# How a small helical binder holds a bulb-type lectin domain: a mutant-by-mutant walkthrough

The target here is a bulb-type lectin domain-containing protein from *Kitasatospora*. The binder is a 91-residue helical minibinder. Everything below, poses and binding outcomes alike, came out of a computer model, and nothing was measured at the bench.

Target sequence: MNRTTRRITQAVIAGSMAAVSLLTLAGSAAAGSTTELSRGEYLSPPSEVIKRDSSGHMAYSLQMQPDGNLVLYRWENGSRSHACWASGTYWAGDKVFATYQDDGNFVVYLRNGAPKWPAIWASNTVGGAGSNVSINSQGVLYVGLKPITGPC

Starting binder sequence: QKLSKEERLARLEKAFEKMSEEELKERIRRYLKGAAKGPDDEEGLFAADTEEEKQQQQQLLPAVLRLMLEGIAKRRGESISDFFKRFLKEQ

Predicted starting complex, target first:
């Protein structure tokens, strides 16, 4: 649970960024829809990262869903037409969030009341370059500079 | 001795098939409580001696959790979602 933005540093317990990344989640919630998710920011259901086409219409979205699944959708004619990729965490329920961490990893956590919330999906991009999670014009999901899907 | 991620997960899946449901539940419980140990297997596939190895092991943990959940749900003929809801009520 990110109850206090920006005051928790790299980790209370240094060294294990994956194990203590919950303590560093003092970042900002991305409200509703955003075109990029910066390091330290997170998506809570039903927030999303979006990509609009050159006409300004919704083309793709990465949605943190209330079922716990993180899903990349293609949009056509104002509605979602295809699910191109998913984290597969549809079992987890709505007490989840996806965060782009200072260490470069993009992680879905389950807020289950434990002192350290368990990671239930990760992009495995620790140490990666770049400054945001975004979707390109072909619907490829990027974590920093690393593509983690094919075209959507 | 360096197995790919896919080979490590496949061997773990086999090891989980040999475990009782109660053993799998206990491993899931430990994971969800934030126990520091990664999942062990009988072959020591996740032993980590270096910082690089420890980092690699940590990155596999969400996939290992998924395998444990799938293993129990499959045995019971139920969805992971239904198992997990029941599992949480039992805690």
């Amino acid at each position: 649970m990110n109850r206090t933005t920006r005051r928790i540093t790299q980790a209370v317990i240094a060294g294990s960024m994956a194990a203590v990344s919950l303590l560093t989640l003092a970042g900002s919630a991305a409200a509703g829809s955003t075109t990029e998710l910066s390091r330290g920011e997170y998506l809570s259901p039903p927030s999303e990262v979006i990509k609009r086409d050159s006409s300004g219409h919704m083309a793709y979205s990465l949605q943190m869903q209330p079922d716990g699944n993180l899903v990349l959708y293609r949009w056509e004619n104002g509605s979602r037409s295809h699910a191109c990729w998913a984290s597969g965490t549809y079992w987890a329920g709505d007490k989840v969030f996806a965060t782009y961490q200072d260490d470069g990893n993009f992680v879905v956590y389950l807020r289950n009341g434990a002192p350290k919330w368990p990671a239930i999906w990760a992009s495995n991009t620790v140490g990666g370059a770049g400054s945001n999670v975004s979707i390109n014009s072909q619907g490829v999901l990027y974590v920093g500079l690393k593509p983690i899907t094919g075209p959507c | 001795q360096k197995l790919s991620k896919e080979e490590r997960l496949a061997r773990l899946e086999k090891a989980f098939e040999k475990m009782s449901e109660e053993e799998l539940k206990e491993r899931i419980r430990r994971y969800l409580k934030g126990a520091a140990k990664g999942p062990d297997d009988e072959e020591g596939l996740f032993a980590a001696d270096t910082e690089e190895e420890k980092q690699q092991q940590q990155q596999l943990l969400p996939a290992v959790l998924r395998l444990m959940l799938e293993g129990i749900a499959k045995r019971r003929g139920e969805s992971i979602s239904d198992f997990f809801k029941r599992f949480l009520k039992e805690q």

The starting design sat on a largely greasy patch of the target, built around W91, L110, P118, A119, I120 and W121. Three of its helices did the work. From helix 2, the binder's Y31 lay against the target's P118 and its side chain hydrogen-bonded to the backbone of A119, while L32 also covered P118 and used its own backbone to hydrogen-bond with N112. From helix 3, Q59 met N124, P62 nestled against A119, I120 and W121, L65 touched I120, R66 hydrogen-bonded through its side chain to the backbone of G88, and L69 leaned on W91. Helix 4 added I80, S81 and F84, all against W91, with F84 reaching L110 too.

Each mutant below was built on the current lead, meaning the best design so far.

## 1. P62H + L65E + R66E

All three replacements fell on helix 3. In the starting design, P62 covered A119, I120 and W121 on the target, L65 sat on I120, and R66 held the backbone of G88.

The triple mutant showed much poorer predicted binding, so the starting design stayed the current lead. The model offered no placement it trusted, so there are no new contacts to read. A likely reason is that polar and negatively charged side chains replaced nonpolar ones facing a greasy surface, though the three effects can't be separated.

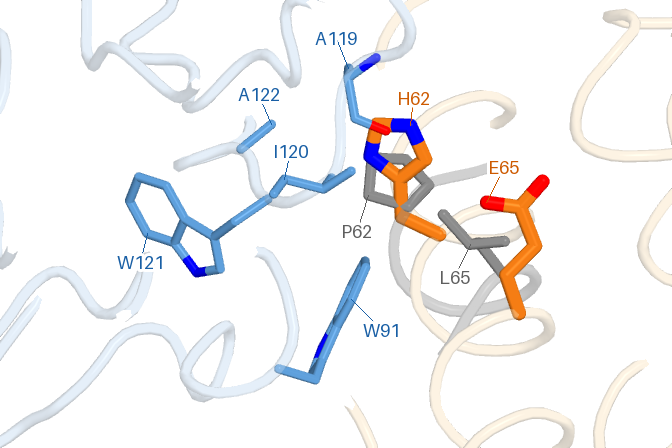
Close-up of P62H and L65E laid onto the earlier design's pose, near the target's W91, A119, I120, W121 and A122, with old side chains gray, new ones orange and target residues blue. Here and below, any dashes link polar atoms that lie close in one sampled model; the text goes by what most predictions agree on, which may be fewer bonds.

## 2. L65F + I80V + S81I

These replacements kept to nonpolar side chains. L65 on helix 3 touched the target's I120, while I80 and S81 on helix 4 both lay against W91.

Once the three were made, the binder was predicted to grip the target far more loosely than the current lead did, and they were dropped. Again no reliable pose came back. Greasiness was not lacking here, so altered size and shape in a close-fitting interface is the likelier problem. Which replacement mattered most is unknown.

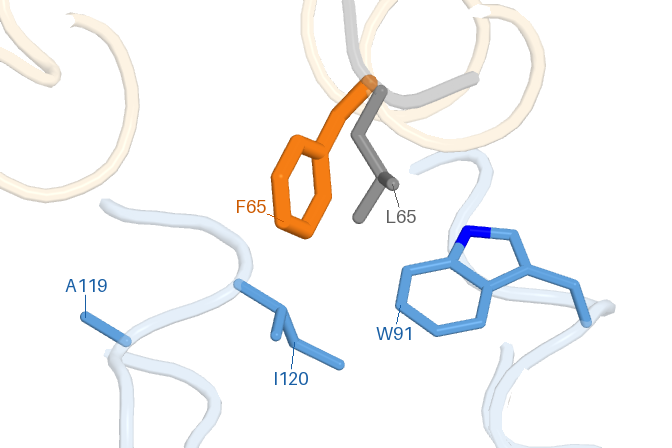
Close-up of L65F near the target's W91, A119 and I120.

## 3. L32E + Q58I

L32, on helix 2, covered the target's P118 with its side chain and bonded to N112 through its backbone. Q58, on helix 3, had no steady contact with the target.

Mutation: L32E + Q58I | predicted binding call: greatly weakened relative to the current lead, which stayed as it was. The model could not settle on a pose. L32E is the easier one to suspect, since it put a negative charge where a nonpolar side chain had met a proline, but Q58I changed at the same time.

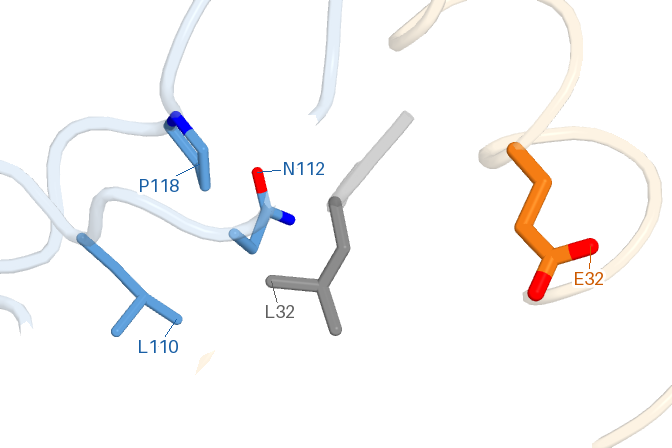
Close-up of L32E laid onto the earlier design's pose, near the target's L110, N112 and P118.

## 4. K5F + L65F + I80Q

K5, on helix 1, only grazed the target's N124. L65 rested on I120 and I80 on W91, as before.

With these three replacements, the predicted hold of the binder on the target loosened severely, and none was kept. No dependable pose emerged. Glutamine is polar where isoleucine had met the target's tryptophan, which may have hurt. L65F had now appeared in two failing combinations, but never alone.

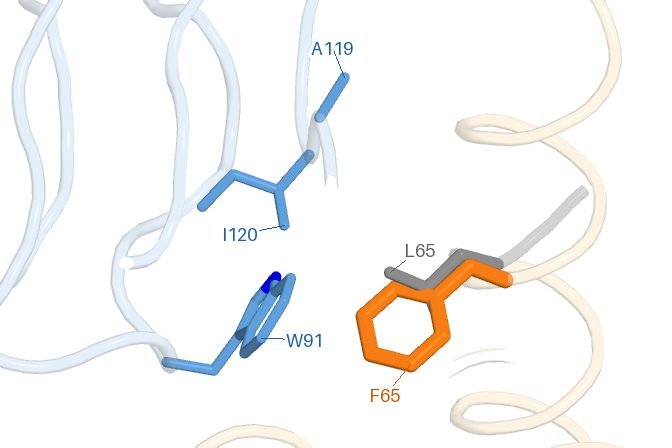
Close-up of L65F laid onto the earlier design's pose, near the target's W91, A119 and I120.

## 5. L32Y + Q59N

L32 had the same two roles as before, against P118 and N112 on the target. Q59, on helix 3, lay beside N124.

This double mutant showed much poorer predicted binding, and the starting design remained the current lead. There was no trustworthy pose to inspect. Both replacements changed side-chain size: tyrosine is bulkier than leucine, and asparagine is shorter than glutamine. Either change could have spoiled the fit.

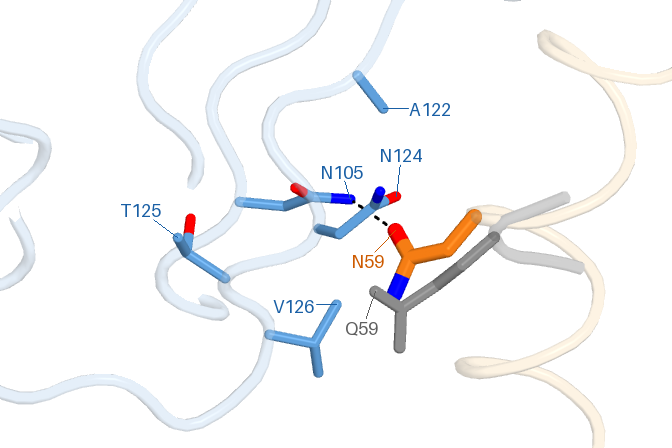
Close-up of Q59N near the target's N105, A122, N124, T125 and V126.

## 6. G38P + S81A

G38 sat in a loop, away from the target. S81, on helix 4, lay against W91.

Once both replacements were made, the binder was predicted to grip the target more tightly than the current lead did. Both were carried forward. P38 still touched nothing on the target, while A81 now met Y90 as well as W91. Losing a polar hydroxyl beside two aromatic residues may have helped, although G38P could have contributed too.

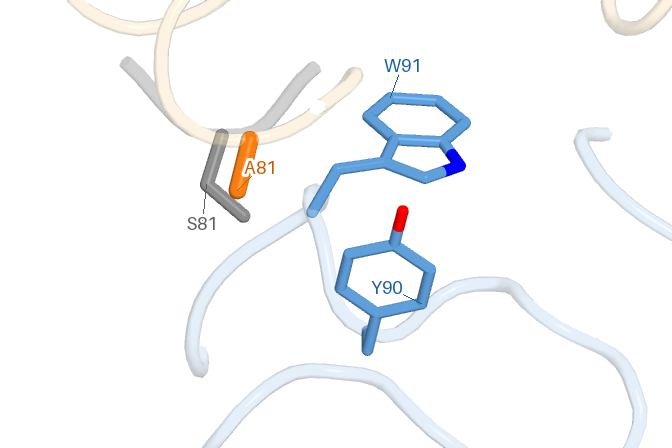
Close-up of S81A near the target's Y90 and W91.

## 7. Y31R + I80A

Y31, on helix 2, lay against the target's P118 and hydrogen-bonded through its side chain to the backbone of A119. I80, on helix 4, rested on W91.

Mutation: Y31R + I80A | predicted binding call: greatly weakened relative to the current lead, which was left unchanged. The model gave no confident placement. Arginine took away an aromatic ring and alanine took away bulk, so a loss of nonpolar contact is a fair guess, with the blame undivided.

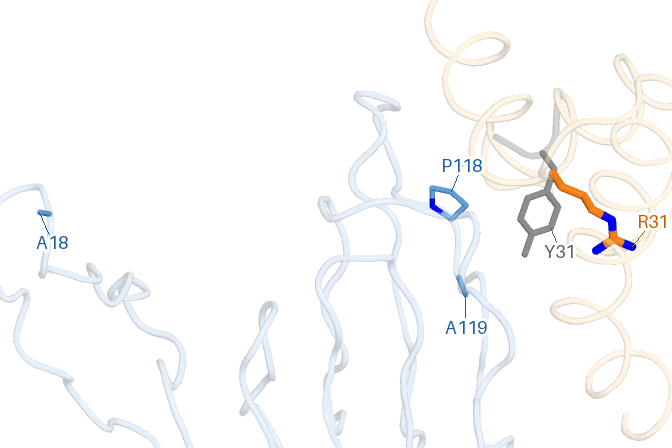
Close-up of Y31R near the target's A18, P118 and A119.

## 8. K5Q + A15I

Both positions were on helix 1. In the current lead, neither had a steady contact with the target.

With K5Q + A15I, the predicted hold of the binder on the target tightened, and both replacements were carried forward. Neither Q5 nor I15 gained a target contact, so the interface does not explain the improvement. An effect within the binder itself is possible, but the contacts can't confirm it.

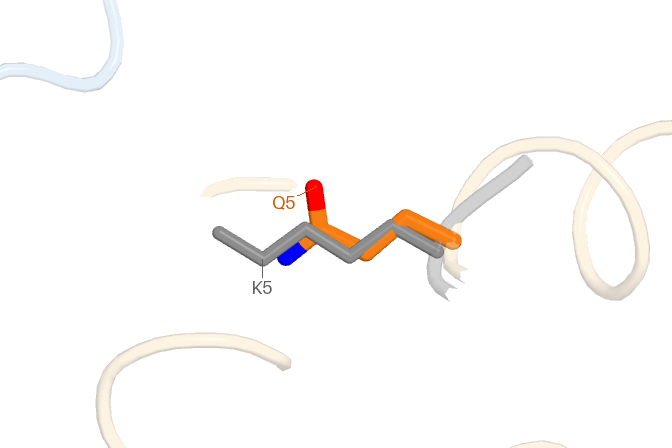
Close-up of K5Q, with no target residue close enough to be drawn.

## 9. K33R + T50S

K33, near the end of helix 2, lightly brushed A114 and P115 on the target. T50, in a loop, touched nothing there.

This mutant showed essentially unchanged predicted binding, so neither replacement was adopted. R33 brushed the same two target residues and S50 stayed clear of the target. Both swaps were conservative, one keeping a positive charge and the other a small hydroxyl side chain, which fits the flat result.

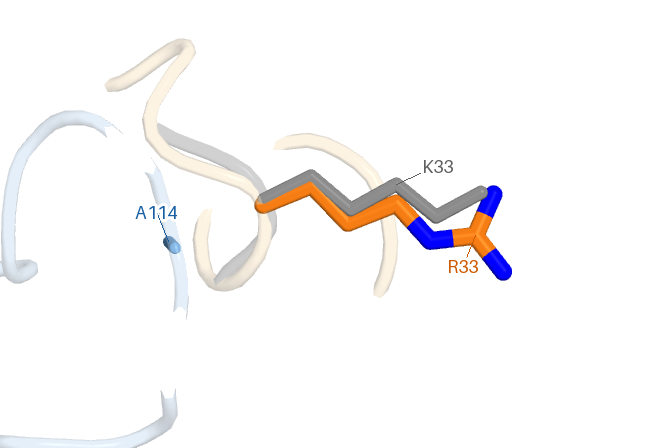
Close-up of K33R near the target's A114.

## 10. K33R + L60E

K33R came up again, this time beside L60E. K33 still only skimmed A114 and P115, and L60, on helix 3, had no steady target contact.

Once this pair was made, the binder was predicted to grip the target more tightly than the current lead did, and both replacements were kept. R33 touched what K33 had touched, and E60 made no steady contact. Since K33R had made little difference beside T50S, L60E is the likelier source of the gain, but it was not tested alone and the contacts don't show how it would help.

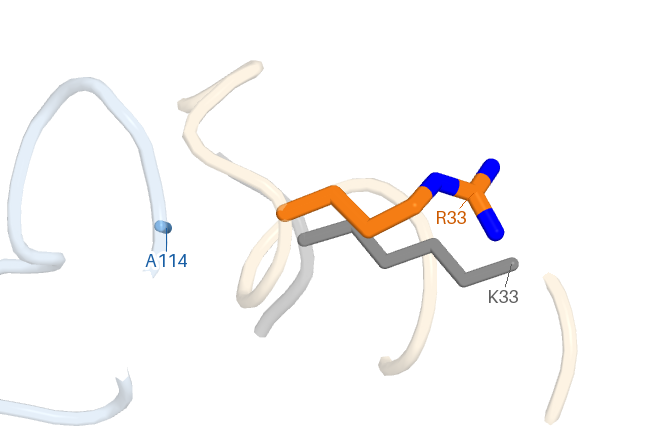
Close-up of K33R near the target's A114, from the pair with L60E.

## 11. A35E + R66H + L69M

A35 was in a loop, off the target. R66 hydrogen-bonded through its side chain to the backbone of G88, and L69 leaned on W91, both from helix 3.

Mutation: A35E + R66H + L69M | predicted binding call: improved relative to the current lead. All three were carried forward. E35 remained out of contact and M69 stayed on W91. H66 gave up the hydrogen bond and kept only a light touch on G88 and W91, so that bond was evidently not essential in this combination. The contacts don't reveal where the gain came from.

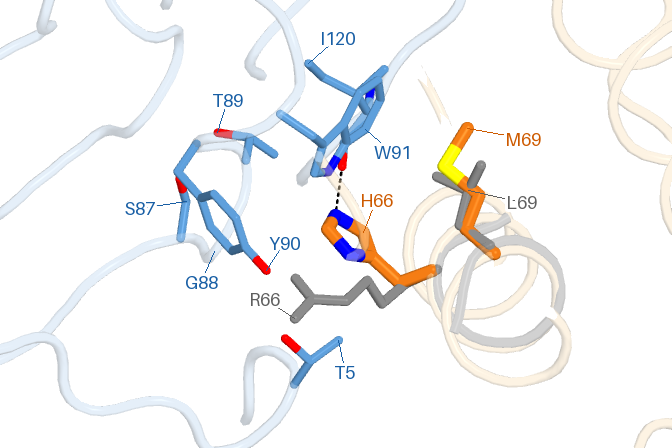
Close-up of R66H and L69M near the target's T5, S87, G88, T89, Y90, W91 and I120.

## 12. E60P + P62F

Both replacements were on helix 3. E60 now grazed the target's N124, and P62 still covered A119, I120 and W121.

With E60P + P62F, the predicted hold of the binder on the target loosened drastically, and the current lead stood. The pose shifted. F62 touched more of the target, adding V12 and A122, and H66 gained a hydrogen bond to Y90. F84 picked up A92 and L110. Against that, Y31 left P118, and Q59 lost both N124 and its bond to the backbone of T125. Proline tends to disrupt a helix, which may have contributed, but bulky F62 could equally have forced the shift.

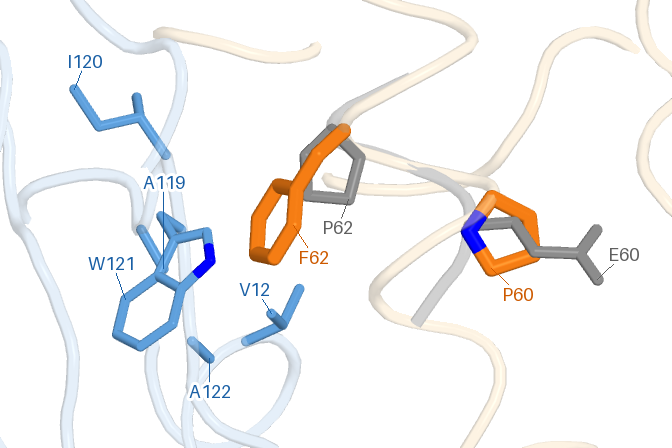
Close-up of E60P and P62F, with the old binder laid onto the new pose, near the target's V12, A119, I120, W121 and A122.

## 13. G34E + H66W

G34, in a loop, brushed A114 and K116 on the target. H66 lightly touched G88 and W91.

This mutant showed much poorer predicted binding, and neither replacement was kept. E34 lost its light contacts, while W66 touched the same two target residues as H66. Such small changes don't account for so large a drop. Tryptophan's extra bulk may have strained the fit, but that is a guess.

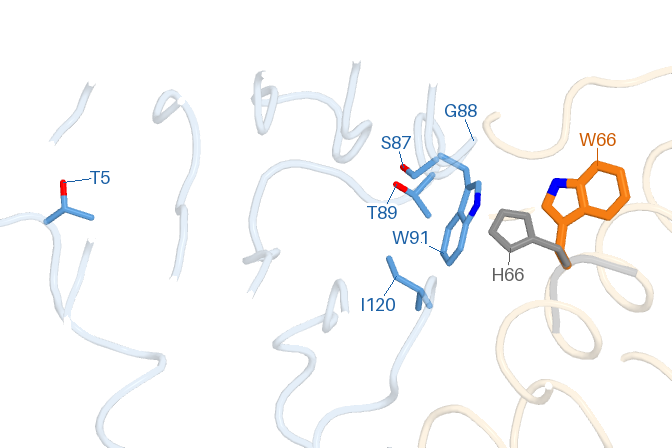
Close-up of H66W near the target's T5, S87, G88, T89, W91 and I120.

## 14. L32R + I80K

L32 still covered P118 and bonded through its backbone to N112. I80 still lay on W91.

Once both were made, the binder was predicted to grip the target far more loosely than the current lead did, so both were discarded. No pose could be trusted. Two positive charges had replaced two nonpolar side chains at contact points, which is a plausible cause, though the pair can't be split.

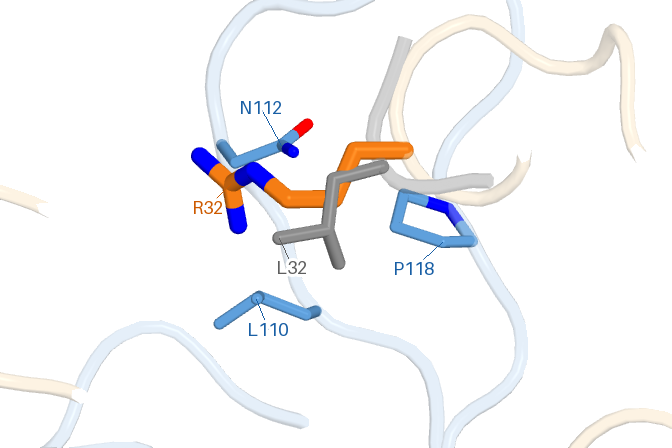
Close-up of L32R laid onto the earlier design's pose, near the target's L110, N112 and P118.

## 15. E6R + P62A + H66Y

E6, on helix 1, had no steady target contact. P62 covered A119, I120 and W121, and H66 grazed G88 and W91.

Mutation: E6R + P62A + H66Y | predicted binding call: greatly weakened relative to the current lead, which therefore stayed in place. The pose moved. A62 kept only I120, R6 touched nothing, and Y66 still grazed G88 and W91. Q58 gained contacts with N105, Y109 and A119, but Q59 lost V126 and its bonds to the backbone of T125 and V126. Alanine's smaller side chain probably covered less of the patch, though the other two replacements may also have mattered.

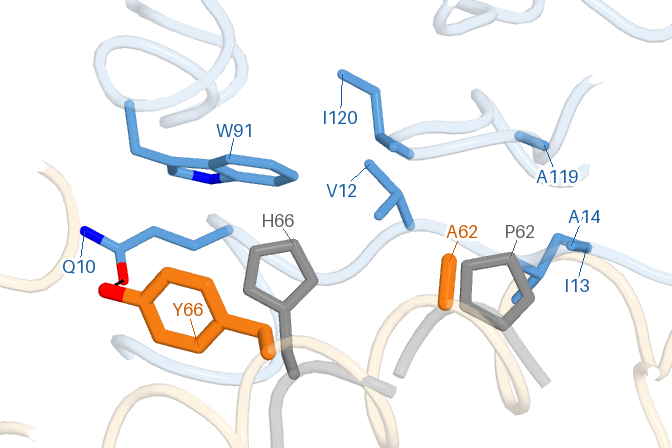
Close-up of P62A and H66Y near the target's Q10, V12, I13, A14, W91, A119 and I120.

## The best design and what this target wants

The best design overall was the lead from mutant 11, carrying K5Q, A15I, K33R, A35E, G38P, L60E, R66H, L69M and S81A. Its predicted binding was far better than the starting design's.

Final binder sequence: QKLSQEERLARLEKIFEKMSEEELKERIRRYLRGEAKPPDDEEGLFAADTEEEKQQQQQELPAVLHLMMEGIAKRRGESIADFFKRFLKEQ

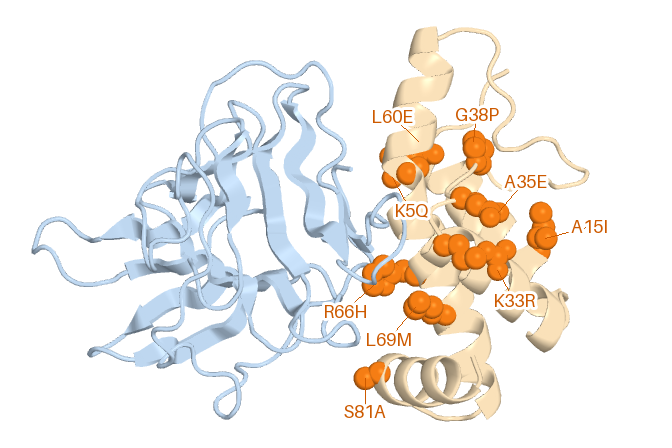
The whole final complex, with the target in pale blue, the binder in pale orange and the side chains that differ from the start as orange spheres.

The predictions favored a nonpolar binder face against the target's W91, P118, A119, I120 and W121, with a few polar contacts at its edge. On helix 2, they favored keeping Y31, for both its ring and its side-chain bond to A119, and L32. Glutamate, tyrosine and arginine at 32 all came with large predicted losses.

On helix 3, P62 was best left alone: histidine, phenylalanine and alanine each appeared in a mutant that fell far behind. L65 looked similar, with glutamate and phenylalanine both in failing sets. Q59 was worth keeping too, since in the final pose its side chain bonded to the backbone of T125 and V126. At 69, methionine was tolerated against W91. At 66, histidine was part of an improvement, while glutamate, tryptophan and tyrosine were not.

On helix 4, I80 seemed to need its exact size and greasiness, because valine, alanine, glutamine and lysine all arrived in much weaker mutants. At 81, small alanine sat in an improved design and bulkier isoleucine in a failing one. F84 was never changed, so its contact with W91 is untested.

Nearly all of these replacements were made in company, so each lesson is a lean, not a proof. What the predictions advise against is charge or altered bulk at the central contacts, and proline at 60 is suspect. Finally, some gains came with changes that never touched the target, so positions away from the interface deserve attention as well.